# Side-chain changes in an antibody Fv against an addiction module antidote protein

The target is an addiction module antidote protein from Pseudomonadota.

Target sequence (residues cited without a prefix): MAKVELIPFDPAEELDTPEGIAEFLAAAFETGDSAYIVHAIGVAAKAKGMTDIAEKTGLNRQSLYRAFSEKGNPQLDTVIKVLSAFGVDLSAKLHQPENHHDSHPA

Starting Fv (heavy chain H: and light chain L:, each numbered sequentially): VH: QVQLQQSGPGLVKPSQTLSLTCAISGDSITKSGYYWNWIRQSPSRGLEWLGRINYDGDFYNDYALSVKSRITINPDTSKNQFSLQLNSVTPEDTAVYYCARSTIKRFRGLVIWGQGTLVTVSS VL: DIQMTQSPSSLSASVGDRVTITCRASQTVMSFLAWYQQKPGKAPKLLIYAASRLQSGVPSRFSGSGSGTDFTLTISSLQPEDFATYYCQQYFYTPTFGQGTKVEIK

Co-folded model of the target and the binder:
């Protein structure tokens, strides 16, 4: 592969490339909200096709719909498998601290 | 040219079941990548999304919390239709009911709408 | 469920005026926001999707902006045929609509 192109996510386009999915999920990850992040992964999975995701992960299709519903709380292993089916890796980004005036000793 | 044609009774008595049908032409209810929605509109509550169904190897439903205990949306693949059933209706369920299609992949809103059906809940 | 709040509930304006309608979501919906126009006795008509994308066949005097929680529909030069009620709708989650804004032409 000559290079990986990071294209800003356009919500008017389909979530059908790893680059588009990664950009979409990066925006969700920045919230730090697990329920929001789980929901965003579910949005991408449905757009990709839950049948295809179930086949690639070996997971039951009904269970995937349930795990990534608004009330879902999937195991981390399930999340990683679904991301891998998108062609997307789990990664870490440096947290931007909010320490302008209220630092607390621990 | 996808078109949605609604049918069903315009008058329903309190405590009975409201039942409507949306017939699809120009595309199949089993085509993946689409939601088939029911929406209603009343003077007191404006536009209210009720629920949807989609096909992905099997049929899946999502329902609005406000009606979740009373609503059912069913497909009829042989007639290329989907239905709305709302149990135990009261006069507050009086509204114009719409079916509509939206896409899953392209993140568009509700593009294709049925003609609307006024349903009055009255004794 | 995501609450959508529109402002104002109604307005009166003259032909040629610039009209602005706002919509606020109770939590971030990214850019998964649509605007509809509805005339009496008709089904709603999609104007804007993905917060800022103009639906095919919609006049260019309509525009949308915003992302996250705060969104705006603008009519740059109000025409007589723009007398209608306008609704916002989020579709990041199970869809919810704003309460509507009635635009009256004086």
């Amino acid at each position: 592969m000559a290079k990986v192109e990071l294209i800003p996510f356009d919500p008017a386009e389909e979530l059908d490339t790893p680059e588009g999915i990664a950009e979409f999920l990066a925006a969700a990850f920045e919230t730090g909200d697990s329920a929001y992040i789980v929901h965003a992964i579910g949005v991408a999975a449905k757009a990709k096709g839950m049948t295809d995701i179930a086949e690639k992960t070996g997971l039951n299709r009904q269970s995937l719909y349930r795990a990534f519903s608004e009330k879902g709380n999937p195991q981390l292993d399930t999340v990683i498998k679904v991301l891998s089916a998108f062609g997307v890796d789990l990664s870490a980004k440096l947290h931007q601290p909010e320490n302008h005036h209220d630092s607390h000793p621990a | 040219q996808v078109q949605l044609q609604q049918s069903g009774p315009g008058l329903v008595k309190p405590s009975q079941t409201l039942s409507l049908t949306c017939a699809i032409s120009g595309d199949s209810i089993t085509k993946s990548g689409y939601y088939w929605n029911w929406i209603r509109q009343s003077p007191s509550r404006g536009l209210e999304w009720l629920g949807r169904i989609n096909y992905d190897g099997d049929f899946y439903n999502d329902y609005a919390l406000s009606v979740k205990s009373r609503i059912t949306i069913n497909p009829d693949t042989s007639k290329n239709q989907f239905s709305l059933q709302l149990n135990s209706v009261t006069p507050e369920d009086t509204a114009v009911y719409y079916c509509a299609r939206s896409t899953i992949k392209r993140f568009r809103g509700l593009v294709i709408w049925g003609q609307g059906t006024l349903v009055t809940v009255s004794s | 469920d995501i609450q959508m709040t529109q402002s104002p509930s109604s307005l009166s304006a003259s032909v040629g005026d610039r009209v602005t309608i706002t919509c606020r979501a109770s939590q971030t919906v990214m850019s998964f926001l649509a605007w509809y126009q509805q005339k009496p006795g008709k089904a709603p008509k999609l104007l804007i999707y993905a917060a800022s994308r103009l639906q095919s066949g919609v006049p260019s005097r309509f525009s949308g902006s915003g992302s996250g929680t705060d969104f705006t529909l603008t009519i740059s030069s109000l025409q007589p045929e723009d007398f209608a009620t306008y609704y916002c709708q989020q579709y990041f989650y199970t869809p919810t609509f704003g309460q509507g804004t009635k635009v009256e032409i004086k």

All structures and effects on binding described here are computational predictions, not measurements.

## Design 1

L:M30->Y with L:R53->N is predicted to make the binder inferior to the template, the best design so far, which here is the starting Fv. L:M30 lies against F24, A27, A28 and Y36. Tyrosine keeps most of this packing and hydrogen-bonds to the F24 and A28 backbone, but L:N53 gives up the salt bridge to D10. Either change could be responsible, and neither is kept.

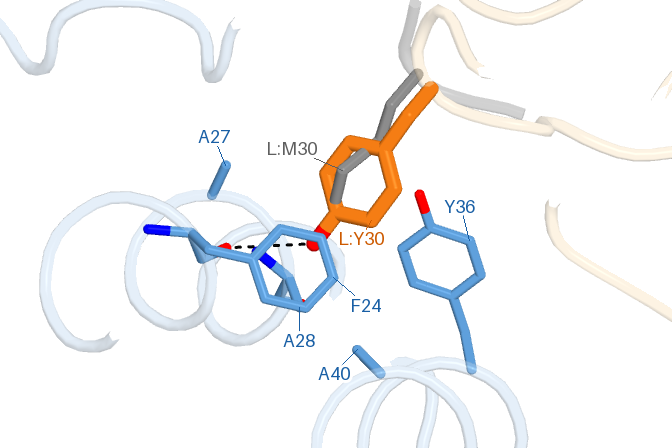
L:M30->Y beside F24, A27, A28, Y36 and A40, with the old side chain gray, the new one orange and target residues blue. These views use one predicted model apiece and draw its polar contacts as dashes; the description keeps to bonds found in a majority of the models.

## Design 2

With L:R53->K and L:Y93->S, modelled binding is stronger than in the template. Lysine loses the D10 salt bridge and only grazes D10 and E13. Serine retains the tyrosine's contact with H39 but not those with Y36 and E70. These losses do not explain the gain, although new contacts from L:Q27 to D33 and Y36 may contribute. This design becomes the template.

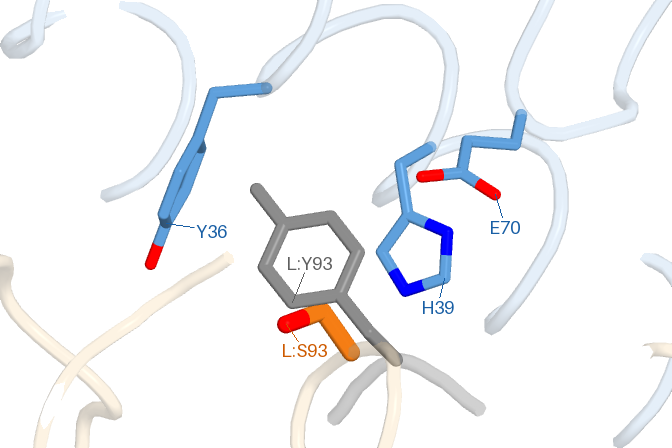
L:Y93->S with target residues Y36, H39 and E70.

## Design 3

Under H:K105->L and H:R108->L, predicted binding is far worse. In the template, H:K105 forms a salt bridge with D16, while H:R108 has no stable contact. The variant cannot be placed reliably on the target, so its contacts are unknown. Removing positive charge from CDR-H3 may cost attraction to D16 or alter the loop. The template stands.

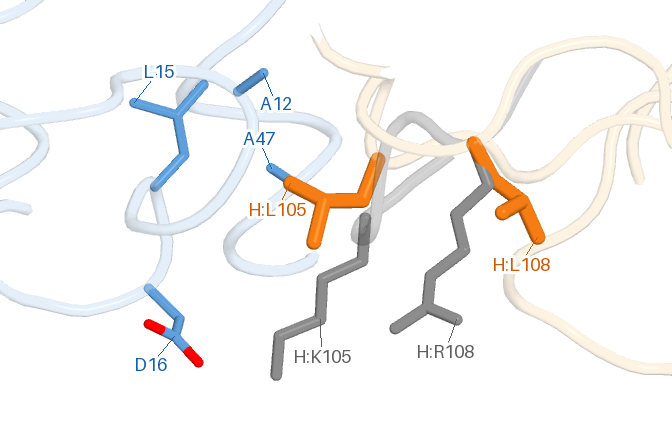
H:K105->L and H:R108->L, overlaid on the template's pose, near A12, L15, D16 and A47.

## Design 4

For H:Y60->L with L:T28->D, the computed strength of binding shrinks sharply. H:Y60 hydrogen-bonds to R61 and rests against Q62 and Y65, whereas leucine reaches only Y65. The nearby salt bridge from H:D58 to R61 also disappears. L:D28 still touches Y36 but lacks the threonine's backbone hydrogen bond to it. A looser hold on R61 is one plausible cause, and both changes are dropped.

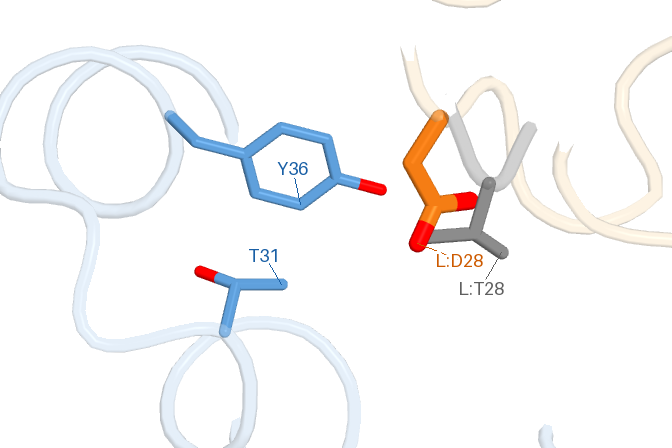
L:T28->D with target residues T31 and Y36.

## Design 5

The pair H:Y35->E and H:D56->Q is a heavy loser for predicted binding. H:Y35 only brushes K46, but H:D56 hydrogen-bonds to T51 and Y65 and, through its backbone, to R61. No dependable bound structure emerges for the variant. The longer, neutral glutamine may fit this polar site poorly, though its effect is not isolated. Neither change is retained.

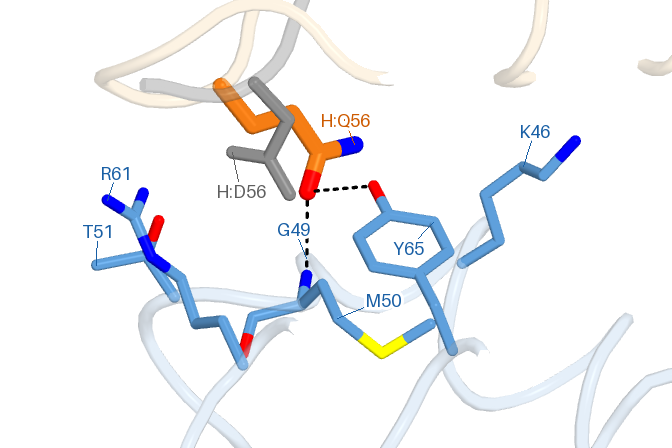
H:D56->Q among K46, G49, M50, T51, R61 and Y65.

## Design 6

Once H:N54->E is introduced, the modelled interaction strengthens. Asparagine makes only marginal contact with Y65. Glutamate, longer by a methylene and negatively charged, forms a salt bridge with K46 and both hydrogen-bonds to and lies against Y65. H:Y35 also gains a hydrogen bond to K46, and L:S31 engages F9. The gain belongs to this lone change, probably because it supplies a countercharge within reach of K46. H:E54 enters the template.

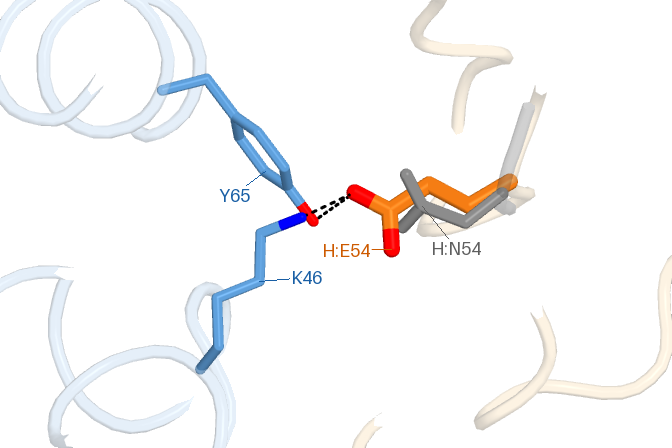
H:N54->E with target residues K46 and Y65.

## Design 7

H:K105->I with L:K53->R is expected to make the binder far inferior to the template. Old and new residues have the same partners, A47 for H:105 and D10 for L:53. Elsewhere, H:R106 gains a salt bridge to D16, while H:E54 and H:D56 lose their packing against Y65 and H:F107 leaves P11. The contacts at the changed positions do not explain so large a decline, which may be indirect. The template is unchanged.

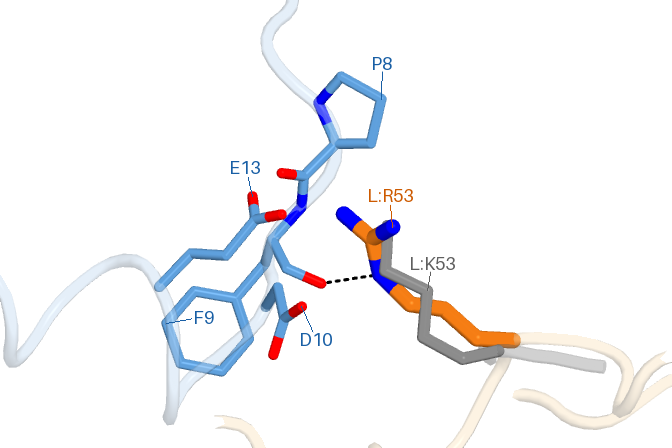
L:K53->R near P8, F9, D10 and E13.

## Design 8

With H:D56->Y and H:D58->Q, predicted binding is much weaker than in the template. The changes replace the aspartate that links T51, R61 and Y65 and the one that pairs with the charge of R61. The variant's placement is too uncertain to assign contacts. Lost negative charge beside R61, or a bulky ring in a compact polar site, could account for the result. Both aspartates stay.

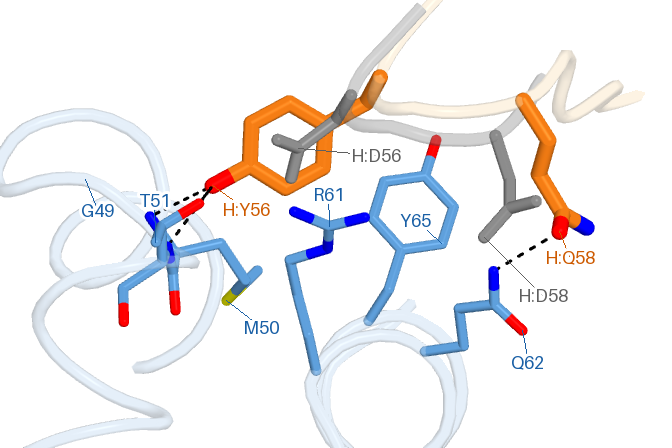
H:D56->Y and H:D58->Q among G49, M50, T51, R61, Q62 and Y65.

## Design 9

Under H:E54->D and H:F107->W, computed binding is worse. The shorter aspartate preserves the K46 salt bridge but no longer reaches Y65. H:F107 nestles among P11, L15, V43 and A47, whereas tryptophan contacts only V43. Both changes conserve chemical class and still shed contacts, suggesting that length or shape matters at one site or both. Neither is carried forward.

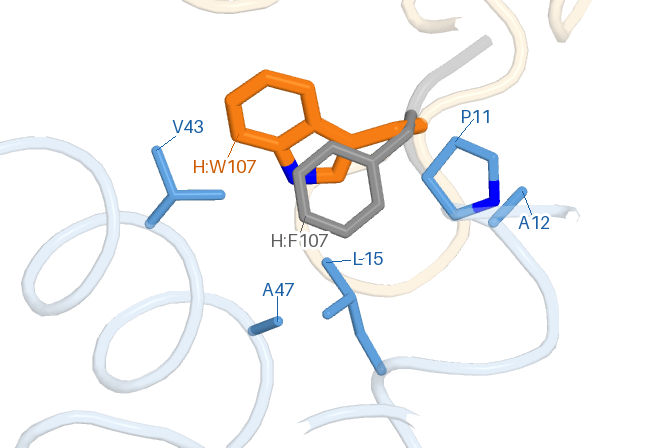
H:F107->W beside P11, A12, L15, V43 and A47.

## Design 10

For L:S93->F with L:T94->S, the predicted strength of binding grows. Phenylalanine adds Y36 to the serine's contact with H39, and neighboring L:F92 regains a contact with V43 lost in design 2. L:S94 gives up the threonine's hydrogen bond to E70 and scarcely meets that residue. Added aromatic packing plausibly outweighs the lost polar bond, although the changes are not separated. Both join the template.

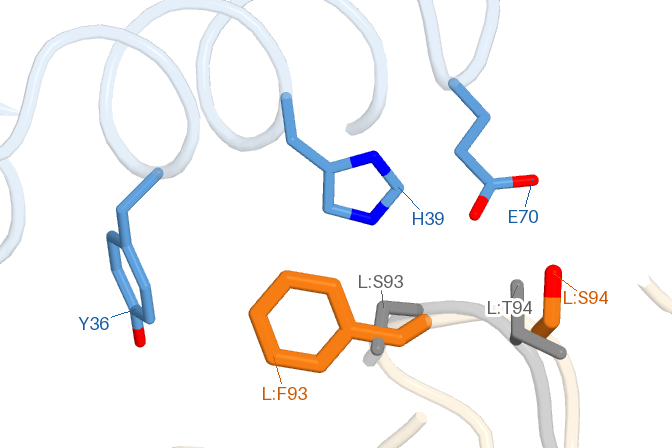
L:S93->F and L:T94->S with target residues Y36, H39 and E70.

## Design 11

The pair H:D56->S and L:S31->T loses ground in modelled binding. H:S56 maintains the hydrogen bonds to T51 and R61 but loses Y65, and R61 also loses its bonds to H:D58 and H:Y60. L:T31 exchanges the serine's contact with F9 for a glancing one with P11. The aspartate may therefore help organize the surrounding CDR-H2 network. The template is retained.

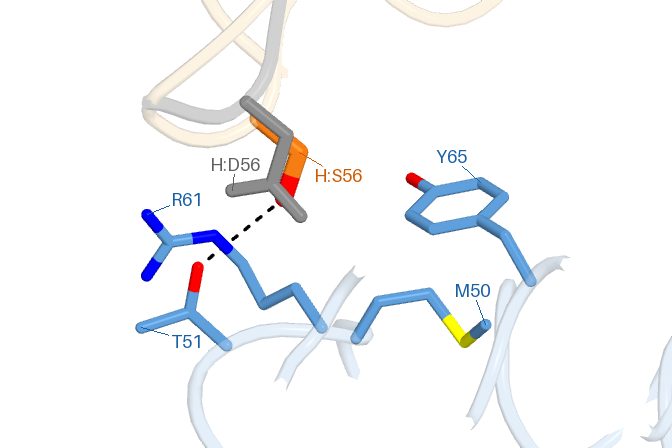
H:D56->S near M50, T51, R61 and Y65.

## Design 12

Once H:D58->N and L:S31->I are introduced, the predicted interaction weakens. Asparagine is close to aspartate in size but uncharged, and the salt bridge to R61 fades to a faint contact. Isoleucine keeps F9 and adds P11, while adjacent L:F32 loses V43. The missing charge is a likely contributor, though extra bulk at L:31 may also hurt. Neither change is kept.

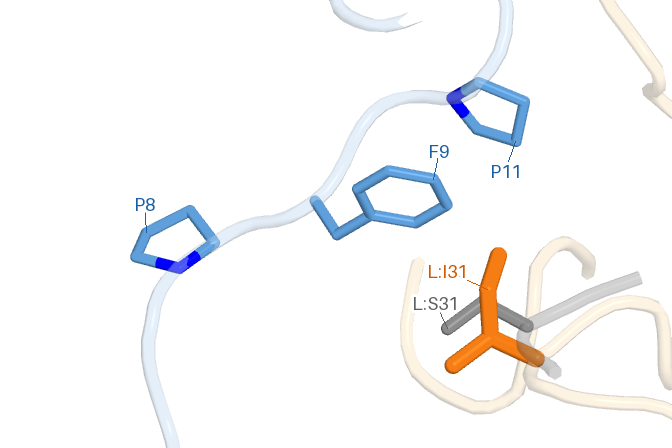
L:S31->I beside P8, F9 and P11.

## Design 13

H:Y60->Q with L:F93->Y is predicted to leave the binder far inferior to the template. Glutamine stays against Y65 but loses Q62 and the hydrogen bond to R61. H:D56 gains a salt bridge to R61, yet it and H:E54 lose their packing with Y65. At L:93, either ring contacts Y36 and H39, so the heavy-chain change seems the likelier cause. Both are discarded.

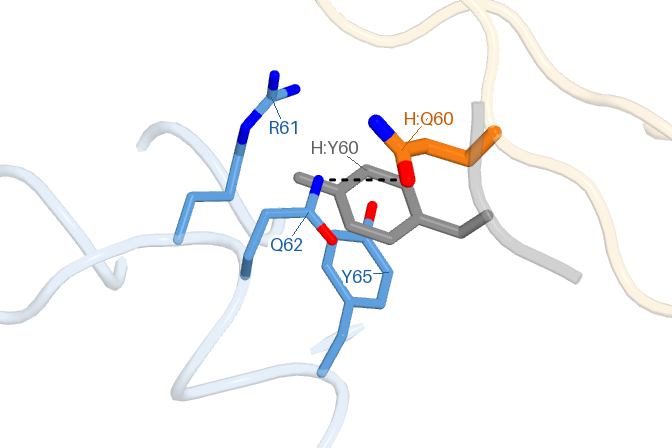
H:Y60->Q with target residues R61, Q62 and Y65.

## Design 14

With L:K53->R and L:S94->T, computed binding is about as strong as in the template. Where lysine simply touches D10, arginine adds a salt bridge to it, a hydrogen bond to the P8 backbone and contact with F9. Threonine loses the serine's slight contact with E70. The richer contacts bring no net benefit, and the template stays. Tolerance of arginine here also points to H:K105->I as the more probable liability in design 7.

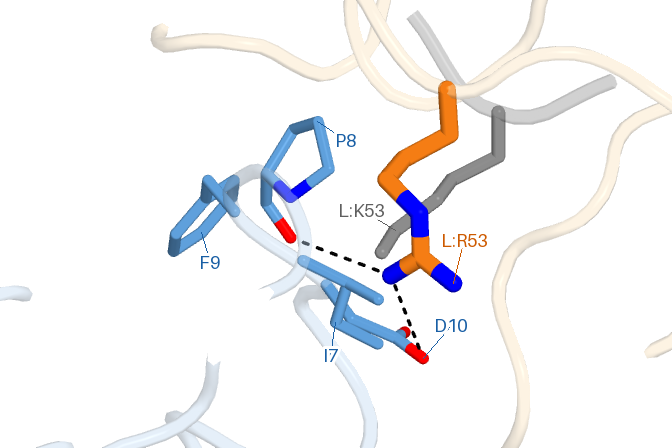
L:K53->R near I7, P8, F9 and D10.

## Design 15

Under H:Y60->K and L:S31->F, expected binding is worse. Lysine keeps Y65 and hydrogen-bonds to Q62, but it sets a positive charge beside R61, to which the tyrosine hydrogen-bonds. H:E54 also loses its hold on Y65. At L:31, contact shifts from F9 to P11 and F24. Repulsion and a disturbed Y65 site may outweigh the new aromatic packing. Neither change is adopted.

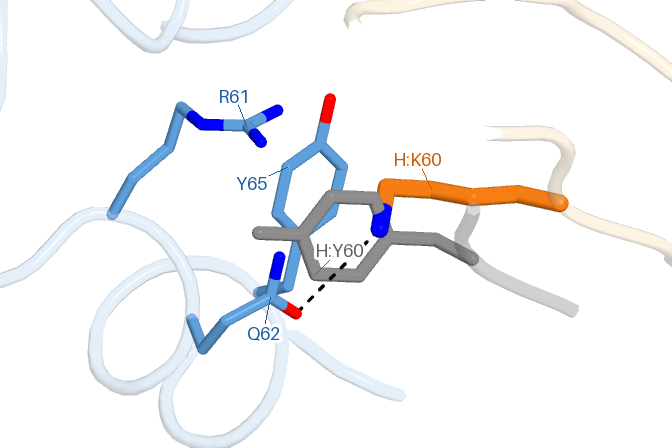
H:Y60->K with target residues R61, Q62 and Y65.

## Resulting Fv

Design 10 is the best overall and is predicted to bind far better than the starting Fv, with a confidently modelled interface. Its net changes are H:N54->E, L:R53->K, L:Y93->F and L:T94->S.

Final sequence: VH: QVQLQQSGPGLVKPSQTLSLTCAISGDSITKSGYYWNWIRQSPSRGLEWLGRIEYDGDFYNDYALSVKSRITINPDTSKNQFSLQLNSVTPEDTAVYYCARSTIKRFRGLVIWGQGTLVTVSS VL: DIQMTQSPSSLSASVGDRVTITCRASQTVMSFLAWYQQKPGKAPKLLIYAASKLQSGVPSRFSGSGSGTDFTLTISSLQPEDFATYYCQQYFFSPTFGQGTKVEIK

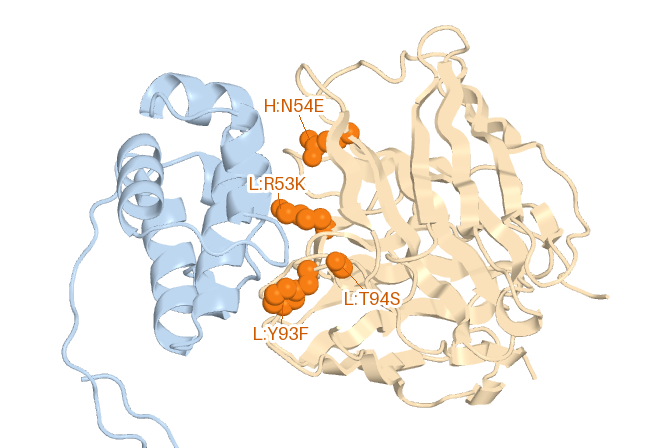
The final complex, with the target pale blue, the binder pale orange and side chains that differ from the start as orange spheres.

## What the predictions favor

The predictions favor an acidic CDR-H2 facing K46, R61 and Y65. Glutamate at H:54, the only change tested alone, is long enough to engage both K46 and Y65. Aspartate at H:56 links T51, R61 and Y65, aspartate at H:58 pairs with R61, and tyrosine at H:60 combines a ring with a hydrogen bond to R61. Every design that replaces one of these residues fares worse, though always alongside a second change.

The nonpolar surfaces favor well-fitted hydrophobic side chains: H:F107 among P11, L15, V43 and A47, and L:M30, L:F32, L:F92 and L:F93 across the surface formed by F24, Y36, H39 and V43. Support for L:F32 and L:F92 comes from contacts alone. L:53 appears to accept lysine or arginine, and L:94 serine or threonine.

On the evidence of paired changes, the predictions disfavor neutralizing the CDR-H2 acids, placing positive charge beside R61, making H:K105 aliphatic, and enlarging H:F107, L:M30 or L:S31.